Student: A glutamine in a loop of the target lies where both antibody chains reach it. What are the molecules around it? I have these sequences.

Target: MILHHIQTSATSDNALSTCLRYIQAADSILLADDAINALLYQHLRQQLMQYQVFVLQDDVQARGLQEKIDSLSQVQVTIIDYNEFVAQSLQHSKVITW

Starting design: VH: QVQLQESGPGLVKPSETLSLTCTVSGFKVGSDSGHWVRQAPGKGLEWLGVIKPKGRTLYNTPFTSRLTISVDTSKNQFSLKLSSVTAADTAVYYCARSDGDYFDHWGQGTLVTVSS VL: EIVLTQSPDFQSVTPKEKVTITCRASQNVYKYLHWYQQKPDQSPKLLIKHASELASGIPSRFSGSGSGTDFTLTINSLEAEDAATYYCQQYLFFRATFGQGTKLEIK

In silico complex, binder last:
């Protein structure tokens, strides 16, 4: 079980798309920084809905996305703080930053 | 309107394979996750597994060797097969849809009895 | 596996009383804990999602609270139609678990 860490916007590079090529069904995704904006696009939500998705509380707040994320259907999105991110990293067998 | 309906034999002999189908309307099986949940008479709910979009499956640990969940997108159906059944597998079987992380729609359930 | 433990297993209650049911998770489930009502011979029905958000069409006498590992379902003025079994549920990592259930009967 791998935690896939994405920090960049899906519109700026291929980090998320490359991750989705290699990700396994039991793996998790952390969308950090501008990567959180992937949740604003329906076609990306459809790809993400297969996986456990984490986002950082501070990134959500900085971008004003709390209500949008709370209203999402289809995608299982879990908002966590940095200490909880560290805990999740330790529970997964490895972390890959894309 | 989202609807799910279980169908299949109500009686299965021990050691045989239990086979059920969930027929879905109001959403496409490939667009949302489909689940199987069972409830033994007088007991609680037990999650069996999920088939996710694109056909990926996850099974509850006790069932990983016996359970197969599959999808037929052309019929908008997903199915359960549970092999090597015993009397302990007697239960009402539900199919359900998750909306993110909660089950917002359930089938009516179908009782399957495992008996000689 | 995330184990959910409900308390009590059974409660016999008088109409108009306040009823409290608890659910404890073996690990942090954040706010992602949901409650269902199941009447005899019926499918489960979603009551509360994400710890405290009432599902559509659910009466306001139902409320939920909690986060992390400790959660509570409250029925503020029990009605006879509320006699049912109640389950908590979580679904982290696409592996759902349910509490063992709490049965409420009306005196």
């Amino acid at each position: 079980m791998i935690l896939h860490h994405i920090q960049t916007s899906a519109t700026s590079d291929n980090a998320l798309s490359t991750c989705l090529r290699y990700i396994q069904a039991a793996d998790s995704i952390l969308l950090a920084d501008d990567a959180i904006n992937a949740l604003l696009y329906q076609h990306l939500r459809q790809q993400l809905m297969q996986y456990q998705v984490f986002v950082l509380q501070d990134d959500v707040q900085a971008r004003g996305l709390q209500e949008k994320i709370d209203s999402l259907s289809q995608v299982q999105v879990t908002i966590i703080d940095y200490n909880e991110f560290v805990a999740q990293s330790l529970q997964h067998s490895k972390v890959i930053t894309w | 309107q989202v609807q799910l309906q279980e169908s299949g034999p109500g009686l299965v002999k021990p050691s045989e394979t239990l086979s059920l189908t969930c027929t879905v309307s109001g959403f496409k099986v490939g667009s949302d996750s489909g689940h199987w949940v069972r409830q033994a008479p007088g007991k609680g709910l037990e999650w069996l597994g999920v088939i996710k979009p694109k056909g990926r499956t996850l099974y509850n640990t006790p069932f990983t060797s016996r359970l197969t969940i599959s999808v037929d997108t052309s019929k908008n159906q997903f199915s359960l097969k549970l092999s090597s059944v015993t009397a302990a597998d007697t239960a009402v079987y539900y199919c359900a849809r998750s909306d993110g992380d909660y089950f917002d729609h359930w089938g009516q359930g179908t009782l399957v009895t495992v008996s000689s | 596996e995330i184990v959910l433990t409900q308390s009590p297993d059974f409660q016999s209650v008088t109409p108009k009383e306040k009823v409290t049911i608890t659910c404890r998770a073996s690990q942090n489930v954040y706010k992602y804990l949901h409650w269902y009502q199941q009447k005899p011979d019926q499918s489960p029905k979603l009551l509360i999602k994400h710890a405290s958000e009432l599902a559509s069409g659910i009466p306001s006498r139902f409320s939920g609270s909690g986060s992390g590992t400790d959660f509570t379902l409250t029925i503020n003025s029990l009605e006879a139609e509320d006699a049912a079994t109640y389950y908590c549920q979580q679904y982290l990592f696409f592996r759902a678990t349910f509490g063992q259930g709490t049965k409420l009967e009306i005196k």

Tutor: The target is TusB, a sulfurtransferase complex subunit from Shewanella, and that glutamine is Q76. The binder is an antibody Fv. Its residues are marked HC or LC for heavy or light chain, while unmarked residues belong to TusB, and numbering runs sequentially along each chain. All the structures and outcomes here are computed, and none is measured.

Student: Round one combines LC Y30F and LC F94R. The tyrosine rests against T78, I80 and E84 and hydrogen-bonds to Q88, and the phenylalanine lies on Q50 and Y51. What happens?

Tutor: The calculation strongly disfavors the pair, so the start remains the running best. No reliable pose emerges. Losing a hydroxyl could matter, as could trading a ring for a charge, but the effects cannot be separated.

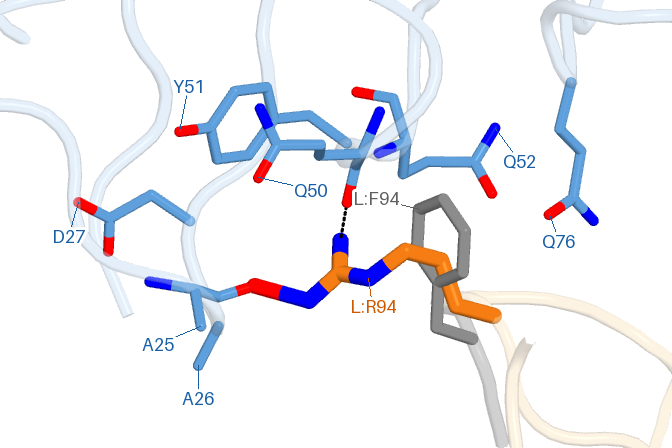
LC F94R near target Q50, Y51 and Q52, with the old side chain gray, the new one orange and target residues blue. Here and below, any dashes link polar atoms that lie close in one sampled model; the discussion ignores those that don't recur across predictions.

Student: What about LC Y91N? That tyrosine hydrogen-bonds to Q76 through its backbone.

Tutor: It is disfavored, and the binder cannot be placed with confidence. Asparagine has the same backbone atoms, so that bond doesn't explain the result. Perhaps the ring supports the loop in these surroundings.

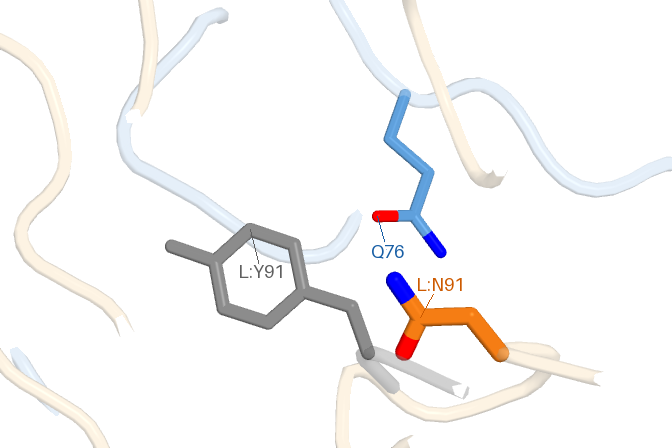
LC Y91N beside target Q76.

Student: LC Y32 touches T78 and hydrogen-bonds to the I79 backbone. How does LC Y32W fare?

Tutor: The calculation disfavors it. Tryptophan leans on Q76 and bonds to T78. Contacts appear elsewhere, but the bonds from LC N28 to E84 and LC Y91 to Q76 disappear, suggesting that the larger ring shifts the binder.

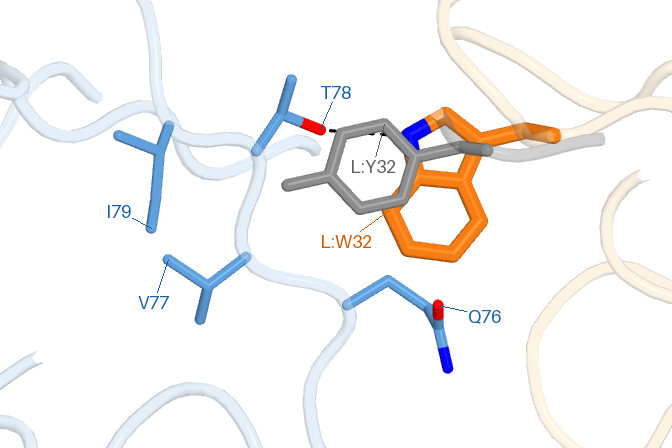
LC Y32W with target Q76, T78 and I79.

Student: In the third heavy-chain loop, HC D101 sits against Q76. What does HC D101N do?

Tutor: This mutation is favored by the calculation and joins the running best. The asparagine only grazes Q76, so added contact is no explanation. Removing a negative charge may lower the cost of shedding water at the interface.

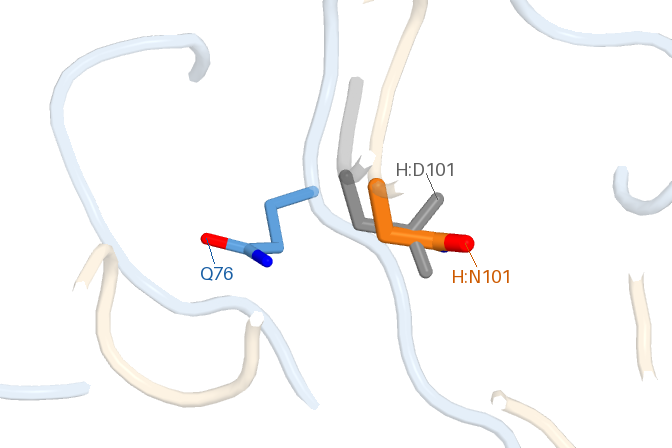
HC D101N next to target Q76.

Student: Round five is HC P53T, in the second heavy-chain loop, where proline touches M49.

Tutor: It comes out disfavored. Threonine still touches M49, so the contacts leave the result unexplained. Proline restricts the backbone and may hold this loop in a useful shape.

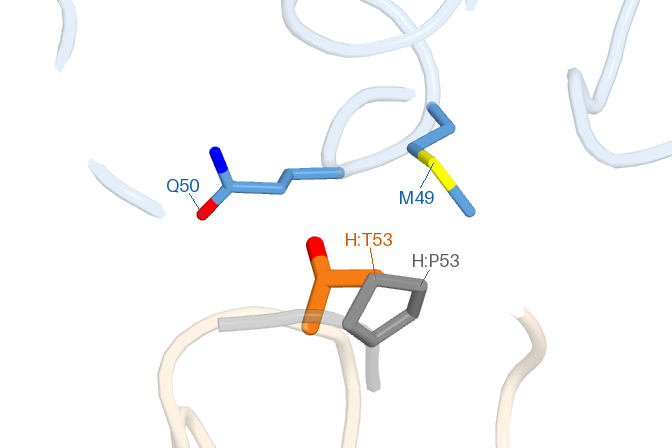
HC P53T near target M49 and Q50.

Student: In the running best, LC F94 lies against Q50, Y51 and Q76. What about LC F94N?

Tutor: The calculation disfavors the swap. Asparagine bonds to the A26 backbone instead, and although the heavy chain gains contacts, LC Y30 loses T78 and Q88. A small amide probably cannot replace the broad packing surface of the ring.

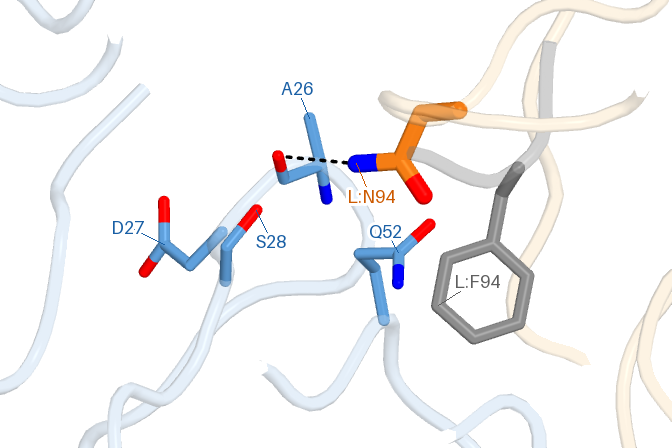
LC F94N near target A26, D27, S28 and Q52, with the old binder overlaid on the new pose.

Student: LC Y30K replaces the tyrosine that covers T78, I80 and E84 and bonds to Q88. Could lysine pair with E84?

Tutor: The mutation is heavily disfavored, with no trustworthy pose in which to look for a salt bridge. Tyrosine offers both a flat face and a hydroxyl, a combination that likely suits this partly nonpolar patch better than a flexible, charged chain.

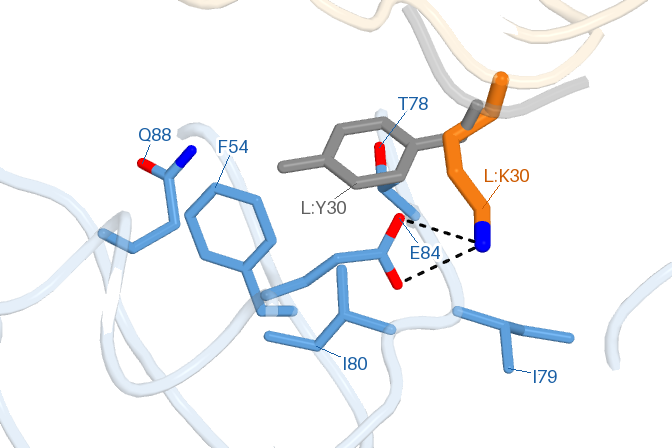
LC Y30K among target T78, I80, E84 and Q88.

Student: HC G100 only brushes Q74, V75 and Q76. Is there room for HC G100R?

Tutor: The calculation favors it, and it is carried forward with HC D101N. Arginine hydrogen-bonds to the backbones of I69, D70, L72 and V77, while LC Y91 gains packing against Q76. Backbone carbonyls are often exposed where a helix ends, so arginine's long reach and several donors probably suit this spot.

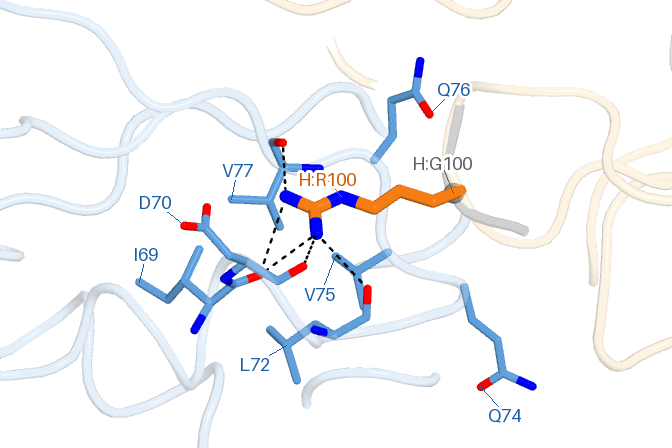
HC G100R with target I69, D70, L72 and V77.

Student: LC L92 also makes only glancing contact, with Q52, Q76 and T78. How does LC L92W compare?

Tutor: It is disfavored relative to the running best. Tryptophan settles against F54 and T78, but LC Y30 exchanges its T78 and Q88 contacts for D81, and LC N28 loses its bond to E84. The added bulk seems to displace the neighboring loop.

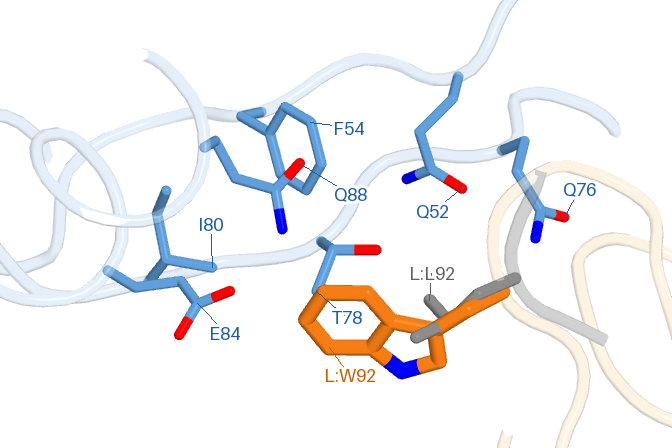
LC L92W near target F54, T78, E84 and Q88.

Student: Round ten is HC K54S, at a lysine that rests on Q50.

Tutor: The calculation disfavors it by a wide margin. Serine rests on Q50 too, so the contacts don't account for the drop. Lysine's positive charge or its length may be what matters.

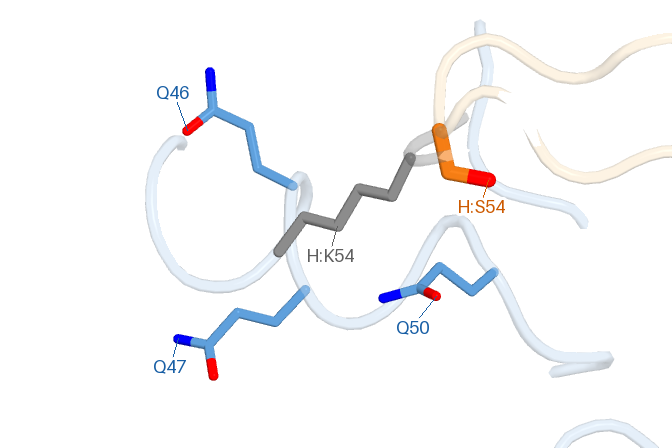
HC K54S beside target Q46, Q47 and Q50.

Student: Now LC Y32E and LC Y91N come together. LC Y32 touches T78 and bonds to the I79 backbone, while LC Y91 lies against Q76 and bonds to it through its own backbone. What is the result?

Tutor: The pair is favored by the calculation, and both enter the running best. Glutamate touches and hydrogen-bonds to T78, and asparagine keeps the backbone bond to Q76, though the salt bridge from LC K31 to D70 is lost. Smaller polar side chains may fit well together here. LC Y91N alone is disfavored in round two, but the heavy chain has also changed since then, so neither mutation can take the credit.

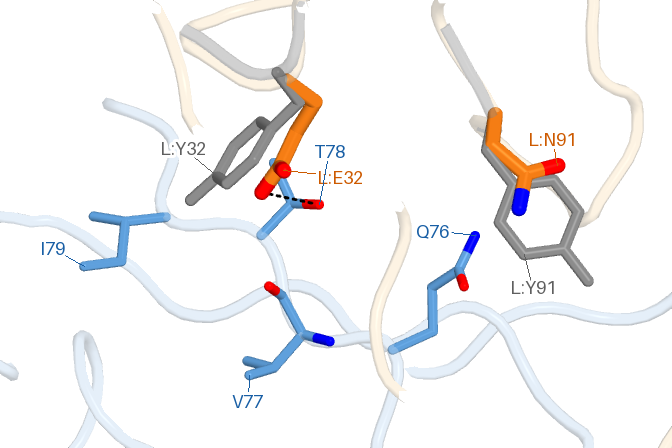
LC Y32E and LC Y91N with target Q76, T78 and I79.

Student: HC R56 leans on A25. What if it is shortened by HC R56T?

Tutor: The calculation is about indifferent, so the running best keeps arginine. Threonine hardly reaches A25 and Q50, which suggests that close packing at this position contributes little.

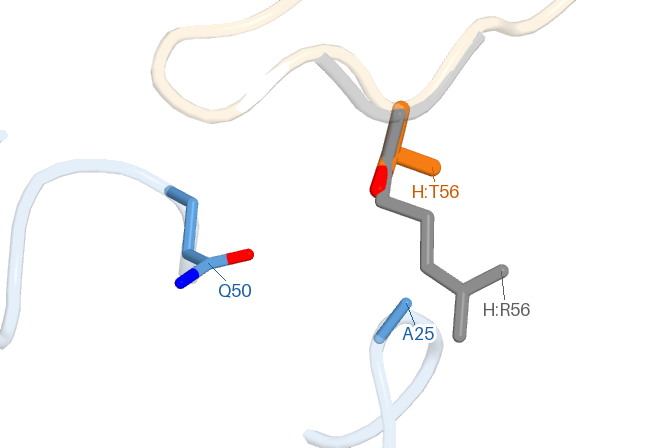
HC R56T near target A25 and Q50.

Student: And HC N101F, where the asparagine just skims Q76?

Tutor: It is neither favored nor disfavored to any clear degree, and asparagine stays. The ring spreads over Q52, Q76, V77 and T78, but covering polar groups without bonding to them may cancel the packing gain. The tie fits the idea that being uncharged matters more here than contact area.

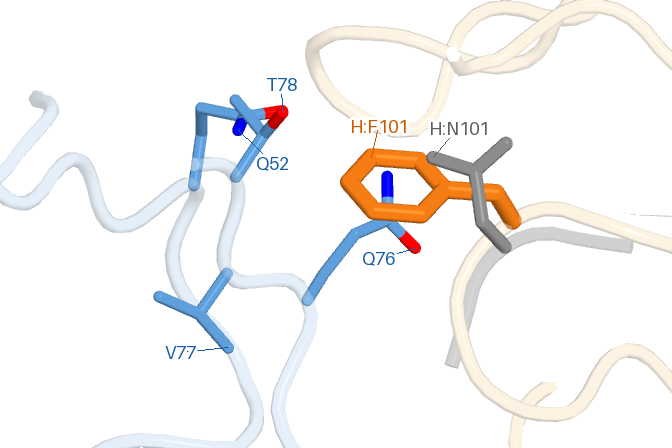
HC N101F with target Q52, Q76, V77 and T78.

Student: LC F94H puts a different ring where phenylalanine meets Q50, Y51 and Q76. How does that go?

Tutor: Histidine is disfavored by the calculation. It touches Y51 and bonds to its backbone, but no longer packs against Q50 or Q76. Bonds from HC D99 to Q74, HC R100 to V77 and LC E32 to T78 also go. As with asparagine, a more polar side chain seems to seat the binder less well.

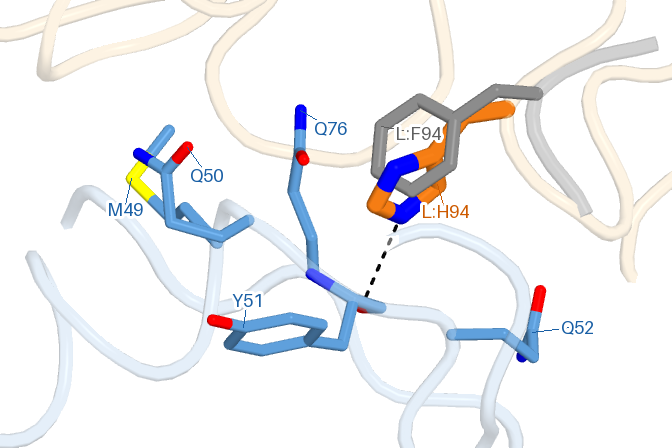
LC F94H among target Q50, Y51 and Q76.

Student: What about LC L92H, at the leucine lightly touching Q52, Q76 and T78?

Tutor: That one is strongly disfavored. Histidine presses against T78, and LC E32 loses its bond to that threonine. Both rings tried here appear to disturb their neighbors, although this modest change in contacts hardly explains so large a drop.

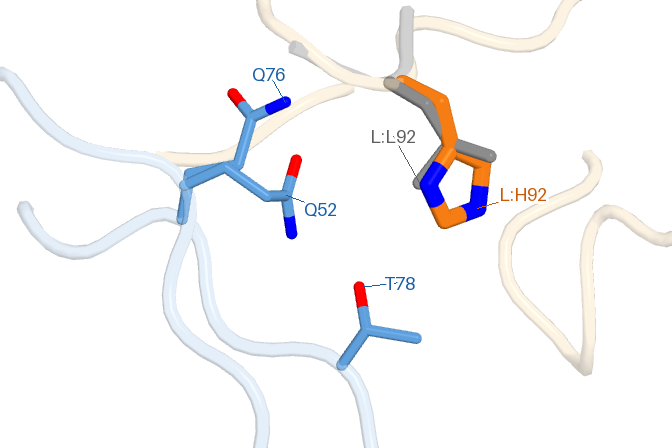
LC L92H beside target Q52, Q76 and T78.

Student: Round sixteen pairs HC K54D with HC N101H. The lysine lies on Q50, and the asparagine is at the fringe of Q76.

Tutor: The calculation strongly disfavors the combination. Aspartate stays on Q50 and adds a bond through its own backbone, while histidine touches and bonds to Q76 and V77. However, HC R100 loses its bond to V77, and LC E32 its bond to T78. The HC K54S result makes losing lysine a plausible cause, but histidine may also compete for V77, and this round cannot separate them.

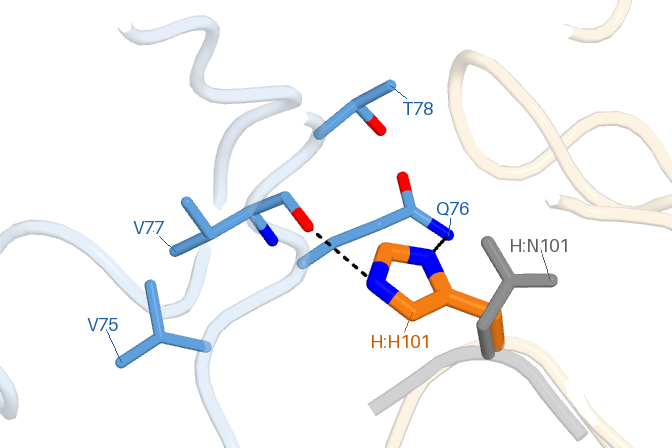
HC N101H with target V75, Q76, V77 and T78.

Student: Which design is best overall?

Tutor: The one from round eleven, carrying HC G100R, HC D101N, LC Y32E and LC Y91N. The calculation strongly favors it over the start, and its interface is predicted with confidence.

Its sequence is: VH: QVQLQESGPGLVKPSETLSLTCTVSGFKVGSDSGHWVRQAPGKGLEWLGVIKPKGRTLYNTPFTSRLTISVDTSKNQFSLKLSSVTAADTAVYYCARSDRNYFDHWGQGTLVTVSS VL: EIVLTQSPDFQSVTPKEKVTITCRASQNVYKELHWYQQKPDQSPKLLIKHASELASGIPSRFSGSGSGTDFTLTINSLEAEDAATYYCQQNLFFRATFGQGTKLEIK

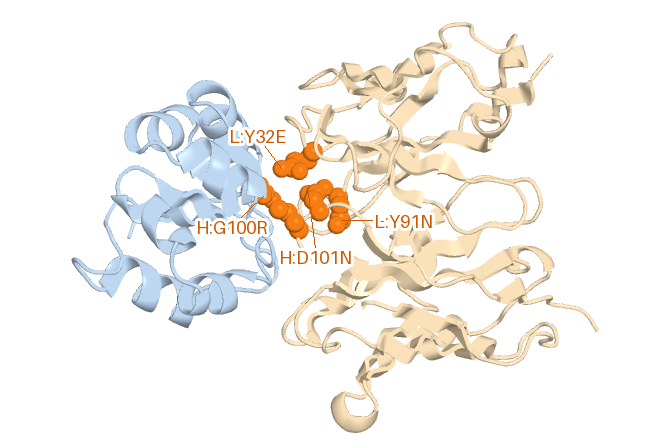
The whole final complex, with TusB pale blue, the binder pale orange and side chains that differ from the start as orange spheres.

Student: So what does this target want from a binder?

Tutor: The predictions favor an arginine at HC 100, donating hydrogen bonds to the backbones of I69, D70, L72 and V77, with an uncharged neighbor at HC 101. They favor tyrosine at LC 30, over T78, I80 and E84, and a nonpolar ring at LC 94, against Q50, Y51 and Q76. Near M49 and Q50, they prefer proline at HC 53 and lysine at HC 54. Glutamate at LC 32 and asparagine at LC 91 are supported as a pair, facing T78 and Q76, while HC 56 tolerates a shorter side chain. HC K52, HC D99, LC N28 and LC F93 also carry the modelled interface, though no round tests them.

The predictions argue against replacing the rings at LC 30 and LC 94 with more polar or charged side chains, removing the lysine at HC 54, and putting tryptophan at LC 32 or either tested ring at LC 92. Extra contacts alone do not improve predicted binding, especially when neighboring residues give up their hydrogen bonds in exchange.